# Side-chain swaps in an antibody Fv against ribosomal silencing factor RsfS

Target, RsfS from Bacillota: MIFIIPEEFAQKIKEWIDNKNGFDIEVINVTEMTSIANYFVIASGSSERQVKAIADNIEYEAKELEIFPKGIEGQREGRWILLDYYDVIIHIFHAEERGFYSLEKLWKDSEVSR

Starting Fv, heavy and light variable domains: VH: QVQLQESGPGLVKPSETLSLTCTVSGFSLGRYLWHWVRQAPGKGLEWLGVINNKGSTLYNTPFTSRLTISVDTSKNQFSLKLSSVTAADTAVYYCARGGLFGLDHWGQGTLVTVSS VL: EIVLTQSPDFQSVTPKEKVTITCRASQSLSDYLHWYQQKPDQSPKLLIKHASELQSGIPSRFSGSGSGTDFTLTINSLEAEDAATYYCQQTASDNLTFGQGTKLEIK

Folding the sequences together gives this model.
């Protein structure tokens, strides 16, 4: 079993997304907002195909580390894919569907002020 | 304990600017997002907008031309200005704290009546 | 804009019974749907966040379920003090919206 803490896993996911040309990548510590997870990783792709490719690559790379998801939703449409890795929740959006982006950015900016 | 309290005039004339302030106690503004929500008498809840401690905002689309939300971190306050009001703007106005997972603390609300 | 449609608009209920209220979204929210209770002349109170997480201090008779476009709030043994209006609300977009509300009254 490969040991990795949630923060390190979230940073690896960010790197994997970047390697597939995902953009507007945000890693958000949500520990104070919810008990469901410690981190959200949120990113965009420019097409349904790229969104699917990003998500598939995350699953592939995680599997190479023997890390498996609780579940994956939205793969068929490629507009908003959720990958649930227990302590890390990943959202991959088609850019046109990323209405969540500005709210998450306001939250992220307020954390930095500390 | 976190407390939010709305203050401002309860009566505003048509075409003028509605102005409210939310005073936050027991918590610093820098950890959360700060919202304004209103409720017309007998009606449902309507989200107006949100601000962070840096002054960045999002507004509900119909209000983008009339609404300004601002923050004063030195006073631990955030404020609402709604210009060119009409009778349709008569409502109870709430300030609230929250983030991606809902609005977990609310002020008691203040009724603002728009009338000549 | 994401439209949230609640059902029913109104329900007269008997204490101790199980009550369900639904919220349907015009597009997927994933799990970014929250539930509030509002009693007459009071501020709304957060009950359920992120579809199913019970807010601290809320009685365990309240529960939430669903994902995507279809969500349910359940009260598993209604108490008299649960007579209120219930709202769903989404944070899945930059333009937060509430459902129209569901009013519960005690028979």
């Amino acid at each position: 079993m490969i040991f990795i803490i949630p923060e390190e896993f979230a940073q690896k996911i960010k790197e994997w997304i970047d390697n597939k040309n995902g953009f507007d990548i945000e890693v958000i510590n949500v520990t104070e907002m919810t008990s469901i997870a410690n981190y959200f990783v949120i990113a965009s792709g420019s097409s349904e195909r790229q969104v699917k490719a990003i998500a598939d690559n995350i699953e592939y790379e995680a599997k190479e580390l023997e890390i498996f998801p609780k579940g994956i939703e939205g793969q068929r449409e490629g507009r908003w894919i959720l990958l649930d890795y227990y302590d890390v929740i990943i959202h991959i959006f088609h850019a046109e569907e990323r209405g969540f982006y500005s709210l998450e950015k306001l939250w992220k900016d307020s954390e930095v002020s500390r | 304990q976190v407390q939010l309290q709305e203050s401002g005039p309860g009566l505003v004339k048509p075409s003028e600017t509605l102005s409210l302030t939310c005073t936050v106690s027991g918590f610093s503004l820098g950890r959360y997002l700060w919202h304004w929500v209103r409720q017309a008498p007998g009606k449902g809840l309507e989200w107006l907008g949100v601000i962070n401690n840096k002054g960045s905002t999002l507004y509900n689309t119909p209000f983008t031309s009339r609404l300004t939300i601002s923050v004063d971190t030195s006073k631990n306050q955030f404020s609402l200005k709604l210009s060119s009001v009409t009778a349709a703007d008569t409502a109870v106005y709430y300030c609230a704290r929250g983030g991606l997972f809902g609005l977990d603390h609310w002020g008691q609300g203040t009724l603002v009546t728009v009338s000549s | 804009e994401i439209v949230l449609t609640q059902s029913p608009d109104f329900q007269s209920v008997t204490p101790k019974e199980k009550v369900t209220i639904t919220c349907r979204a015009s597009q997927s929210l994933s799990d970014y749907l929250h539930w509030y209770q509002q009693k007459p002349d009071q501020s709304p109170k957060l009950l359920i966040k992120h579809a199913s997480e019970l807010q601290s201090g809320i009685p365990s008779r309240f529960s939430g379920s669903g994902s995507g476009t279809d969500f349910t709030l359940t009260i598993n043994s209604l108490e008299a003090e649960d007579a209120a209006t219930y709202y769903c609300q989404q944070t899945a977009s930059d333009n937060l919206t509430f459902g129209q509300g569901t009013k519960l009254e005690i028979k």

Residues are numbered sequentially along each chain, and those labelled heavy or light belong to the antibody. All structures and binding effects are computed predictions, and experiments might show otherwise.

The site on RsfS includes a helical face carrying Leu103, Leu106 and Trp107, which the heavy chain covers. A target loop containing Met33, Thr34, Ser35 and Ile36 meets CDR-H3 and CDR-L2, while strand residues Phe40, Trp80 and His91 face CDR-L1.

## Phenylalanine in place of heavy Gly99

With phenylalanine in place of heavy Gly99, the Fv is predicted to show a large gain in affinity over the starting design. Glycine at this CDR-H3 position only grazes target Trp107, whereas the ring lies against Ile28, Met33, Leu103, Glu104 and Trp107. It probably fills a mostly hydrophobic space between the target's loop and helix. The swap is carried forward.

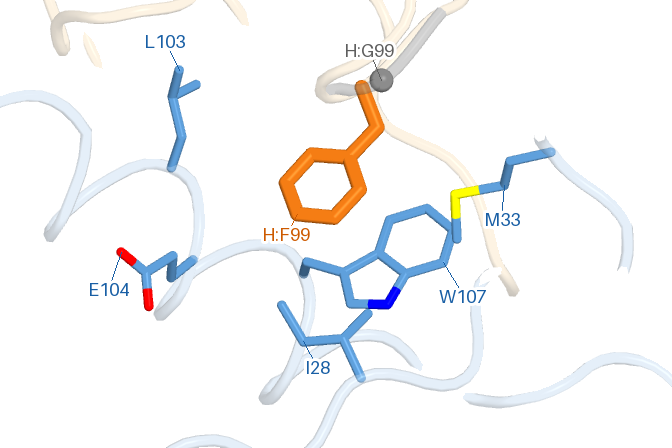
Phenylalanine (orange) in place of heavy Gly99 (gray), with target Ile28, Met33, Leu103, Glu104 and Trp107 in blue. Only one of the repeated predictions is pictured each time, with dashes for its possible hydrogen bonds; a bond that most other predictions lack is treated as absent in the text.

## Asparagine in place of heavy Ser28

Predicted affinity with asparagine in place of heavy Ser28 is essentially unaltered. Neither polar side chain keeps a lasting contact with the target from this CDR-H1 position, which is consistent with the result. Serine stays.

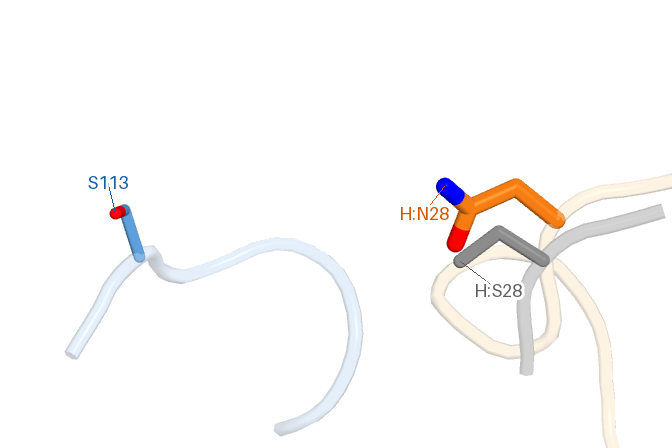
Asparagine in place of heavy Ser28, shown with target Ser113.

## Isoleucine in place of heavy Phe99

The variant with isoleucine in place of heavy Phe99 is predicted to bind far worse than the best design so far. Isoleucine still reaches target Met33 and Trp107 but loses Ile28, Leu103 and Glu104. Heavy Leu100 picks up target Ile28, apparently without compensating. Hydrophobicity seems insufficient without the reach and flat shape of the ring, so phenylalanine stays.

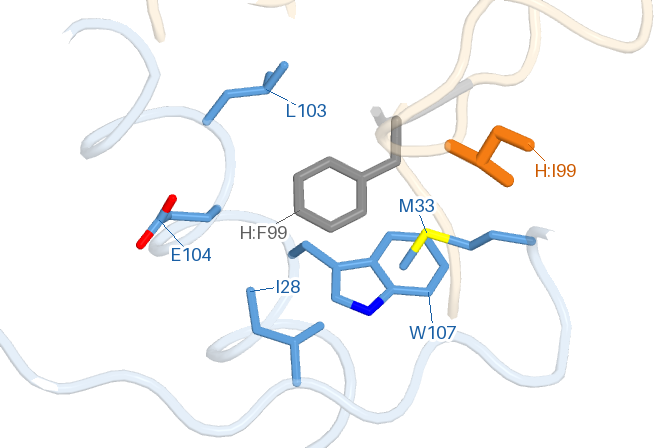
Isoleucine in place of heavy Phe99, with target Ile28, Met33, Leu103, Glu104 and Trp107.

## Arginine in place of heavy Tyr32

With arginine in place of heavy Tyr32, the modelled interaction is weakened. Both residues rest against target Trp107 from CDR-H1, and arginine adds a salt bridge to target Glu32 and a hydrogen bond to its backbone. Light His50 meanwhile loses target Ile36. The new bonds may not repay the cost of desolvating a charge and removing an aromatic ring. The swap is dropped.

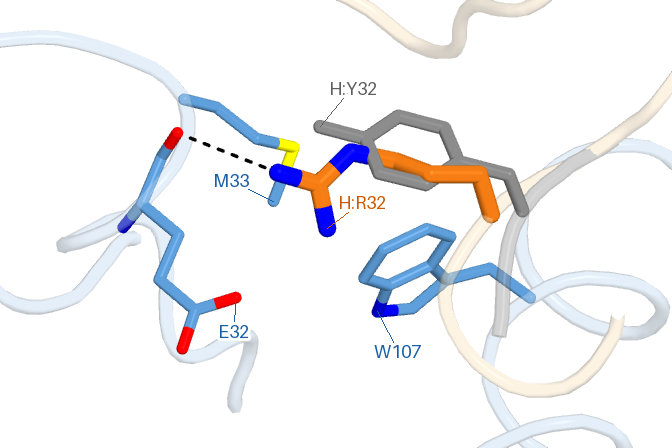
Arginine in place of heavy Tyr32, with target Glu32, Met33 and Trp107.

## Leucine in place of light Glu53

Applied to the best design so far, leucine in place of light Glu53 is predicted to disfavor binding. The CDR-L2 glutamate hydrogen-bonds to target Thr34 and to both the side chain and backbone of Ser35. Leucine cannot make these bonds and instead touches target Ile36, apparently a poor exchange. Glutamate is retained.

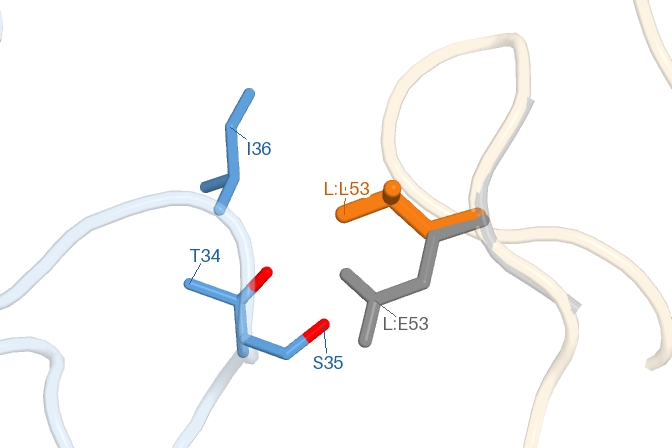
Leucine in place of light Glu53, with target Thr34, Ser35 and Ile36.

## Methionine in place of heavy Leu33

There is reason to expect that methionine in place of heavy Leu33 makes binding weaker. The CDR-H1 leucine spans target Leu103, Leu106 and Trp107. Methionine misses Leu103, and heavy Asn52 no longer packs against target Leu106. Branched leucine may fit this helical face better than a flexible, unbranched chain, and it is kept.

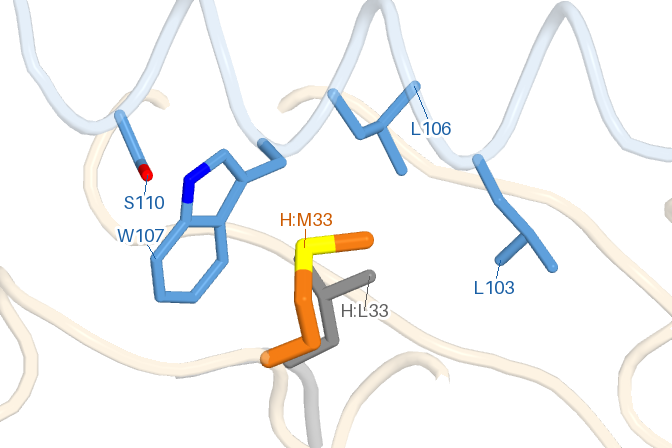
Methionine in place of heavy Leu33, with target Leu103, Leu106, Trp107 and Ser110.

## Tyrosine in place of light Glu53

With tyrosine in place of light Glu53, the Fv is predicted to lose affinity relative to the best design so far. Like leucine, tyrosine meets target Ile36 and gives up the hydrogen bonds to Thr34 and Ser35, despite its hydroxyl. Together, the two variants suggest that this loop prefers a carboxylate acceptor to added nonpolar surface. Glutamate again stays.

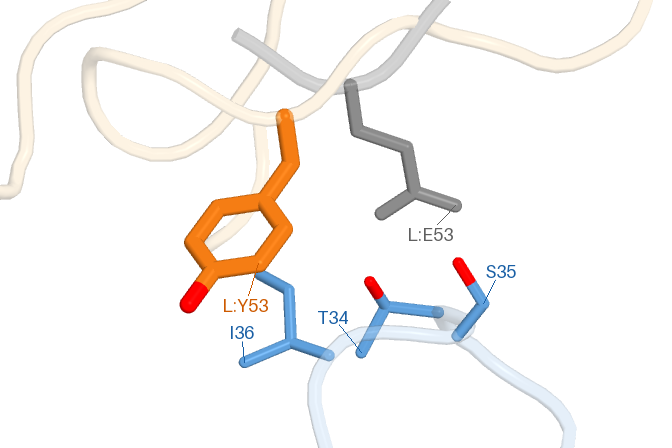
Tyrosine in place of light Glu53, with target Thr34, Ser35 and Ile36.

## Asparagine in place of heavy Phe99

Computed affinity with asparagine in place of heavy Phe99 is compromised. Of the ring's target partners, only Met33 and Trp107 remain, although heavy Leu100 gains contact with Ile28 and Met33. A short polar amide probably leaves this hydrophobic space underfilled. The swap is not adopted.

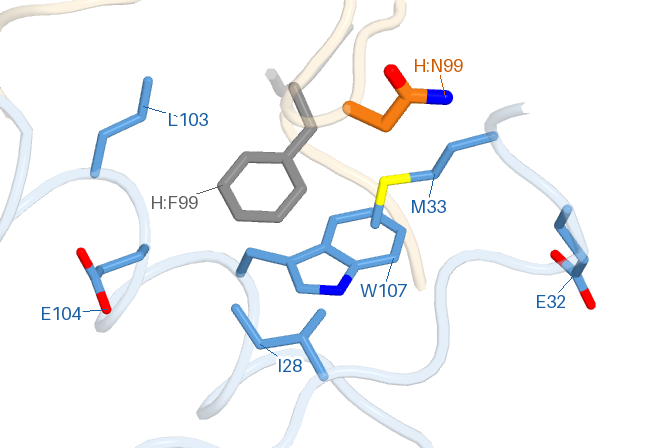
Asparagine in place of heavy Phe99, with target Ile28, Glu32, Met33, Leu103, Glu104 and Trp107.

## Asparagine in place of heavy Lys54

The variant with asparagine in place of heavy Lys54 is predicted to bind the target better. The CDR-H2 lysine lies against target Asp109 without forming a salt bridge. Asparagine hydrogen-bonds to the Asp109 backbone and to target Ser113, so a compact amide appears to suit this polar stretch. The gain comes even though heavy Arg31 loses its salt bridge to target Glu32. The swap is carried forward with heavy Phe99.

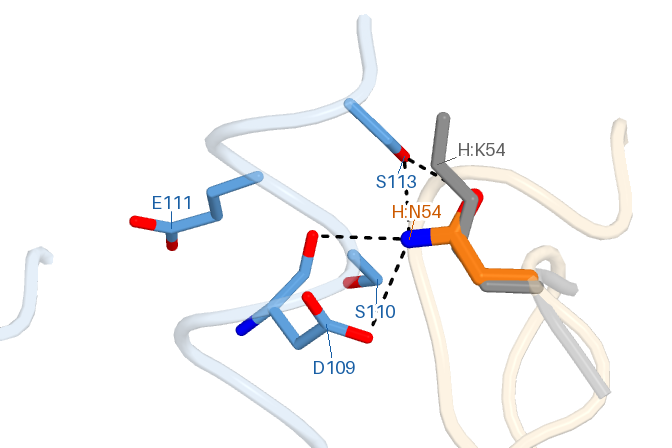
Asparagine in place of heavy Lys54, with target Asp109, Ser110, Glu111 and Ser113.

## Phenylalanine in place of light Tyr32

With phenylalanine in place of light Tyr32, the modelled interaction is preserved at about the same strength. The CDR-L1 ring still meets target Phe40, His91 and Phe100, but loses Trp80 and the hydrogen bond to His91. Light Asp31 takes up contact with target Trp80. The hydroxyl seems dispensable, but the best design so far keeps its tyrosine.

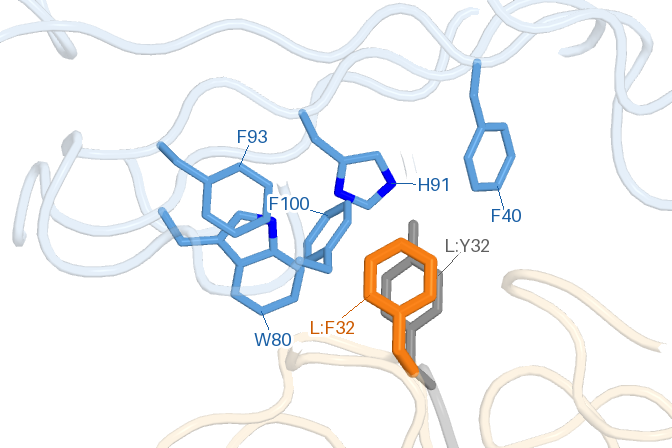
Phenylalanine in place of light Tyr32, with target Phe40, Trp80, His91, Phe93 and Phe100.

## Asparagine in place of heavy Tyr32

Applied to the best design so far, asparagine in place of heavy Tyr32 is computed to disfavor binding. Both residues touch target Trp107, so the contacts do not explain the loss. Since arginine also fares worse, an aromatic neighbor for the tryptophan may be preferred. Tyrosine remains.

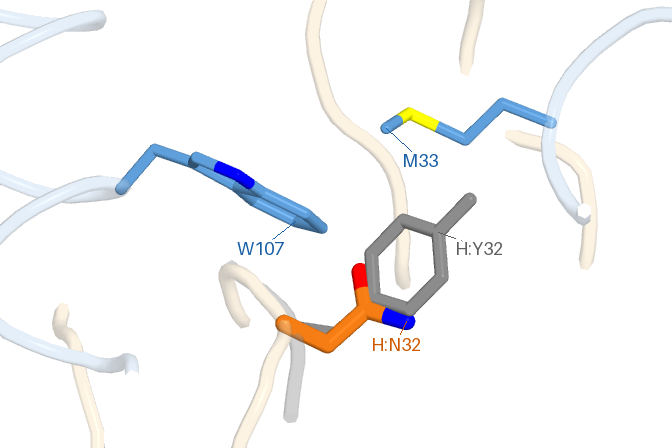
Asparagine in place of heavy Tyr32, with target Met33 and Trp107.

## Tyrosine in place of heavy Phe99

There is reason to expect that tyrosine in place of heavy Phe99 makes binding much weaker. The ring keeps target Met33, Leu103 and Trp107 but loses Ile28 and Glu104. Light Tyr32 also loses target Phe40, Trp80 and its hydrogen bond to His91. One interpretation is that the added hydroxyl fits poorly in this nonpolar space and shifts the wider interface. The swap is discarded.

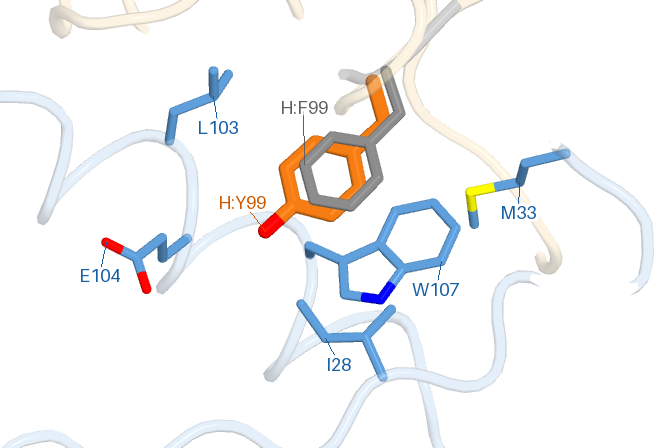
Tyrosine in place of heavy Phe99, with target Ile28, Met33, Leu103, Glu104 and Trp107.

## Asparagine in place of heavy Phe99, with heavy Asn54 present

With asparagine in place of heavy Phe99, now alongside heavy Asn54, the Fv shows a large predicted loss in affinity. The amide again reaches only target Met33 and Trp107, and light Tyr32 parts from target Trp80 and His91. The salt bridge from heavy Arg31 to target Glu32 returns but appears to be no substitute for the ring. Phenylalanine is retained.

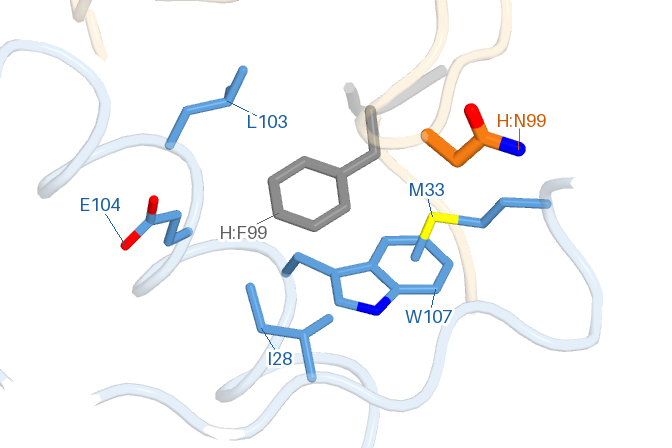
Asparagine in place of heavy Phe99, with target Ile28, Met33, Leu103, Glu104 and Trp107.

## Isoleucine in place of heavy Leu58 and phenylalanine in place of light Tyr32

With isoleucine in place of heavy Leu58 and phenylalanine in place of light Tyr32, predicted affinity is improved. The CDR-H2 isoleucine meets target Ser102, Leu103 and Leu106, just as leucine does. Light Phe32 keeps all the aromatic partners of tyrosine but lacks the hydrogen bond to target His91. These contacts leave the gain unexplained. The light-chain swap alone is neutral, which points to isoleucine or to the combination, but isoleucine is not tested separately. Both swaps are carried forward.

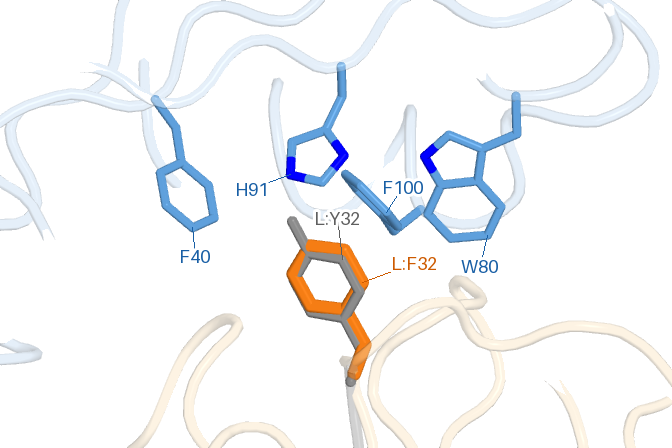
Phenylalanine in place of light Tyr32, with target Phe40, Trp80, His91 and Phe100.

## Lysine in place of light Ser30 and tyrosine in place of light Phe32

The variant with lysine in place of light Ser30 and tyrosine in place of light Phe32 is predicted to bind about as well as the best design so far. In CDR-L1, lysine keeps serine's contact with target Trp80 and adds a hydrogen bond to its backbone, while tyrosine restores the bond to target His91. Light Leu96 loses target Leu103. The added polar contacts bring no evident net benefit, and neither swap is kept.

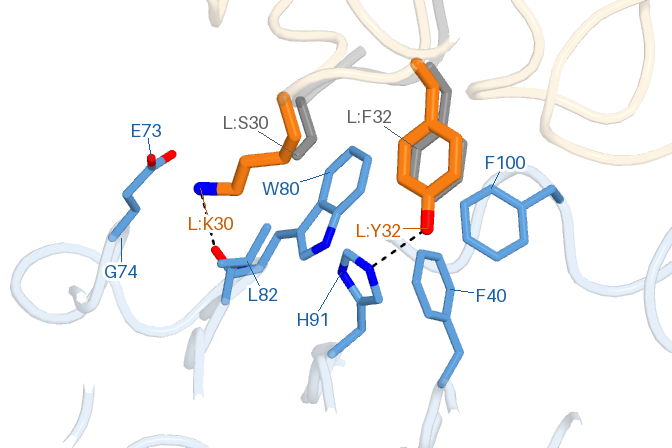
Lysine in place of light Ser30 and tyrosine in place of light Phe32, with target residues including Phe40, Trp80, His91 and Phe100.

## The final design and what the predictions favor

The best design overall carries heavy Asn54, Ile58 and Phe99 with light Phe32. It is predicted to bind far better than the starting Fv, and its interface is modelled with confidence.

Final Fv: VH: QVQLQESGPGLVKPSETLSLTCTVSGFSLGRYLWHWVRQAPGKGLEWLGVINNNGSTIYNTPFTSRLTISVDTSKNQFSLKLSSVTAADTAVYYCARGFLFGLDHWGQGTLVTVSS VL: EIVLTQSPDFQSVTPKEKVTITCRASQSLSDFLHWYQQKPDQSPKLLIKHASELQSGIPSRFSGSGSGTDFTLTINSLEAEDAATYYCQQTASDNLTFGQGTKLEIK

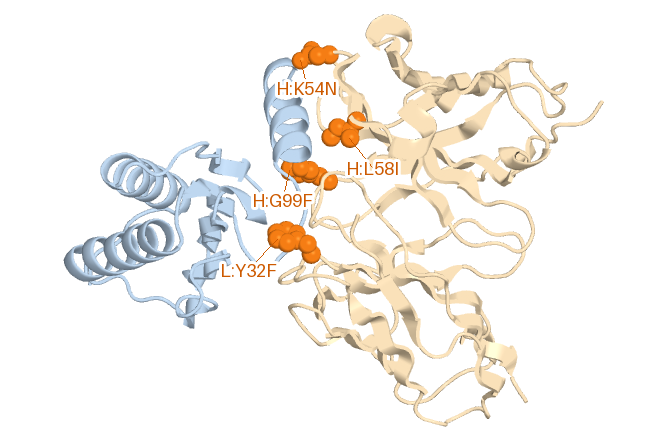
The final complex, with RsfS in pale blue, the Fv in pale orange and side chains that differ from the start as orange spheres.

Above all, the predictions favor phenylalanine at heavy 99, bridging target Ile28 and Met33 to the helix around Trp107. Along that helix they favor tyrosine at heavy 32 and branched aliphatic residues at heavy 33 and 58. At light 32, either phenylalanine or tyrosine suits the target's aromatic patch. Heavy Leu100, heavy Phe101 and light Asp94 also contribute to the modelled interface, but their alternatives are untested.

Polar side chains are favored at light 53, where glutamate bonds to target Thr34 and Ser35, and at heavy 54, where asparagine meets the target Asp109 backbone. The predictions argue against smaller or hydroxyl-bearing residues at heavy 99, losing the ring at heavy 32, methionine at heavy 33, and trading the hydrogen bonds of light Glu53 for nonpolar contact. An added hydrogen bond or salt bridge does not by itself promise a predicted gain.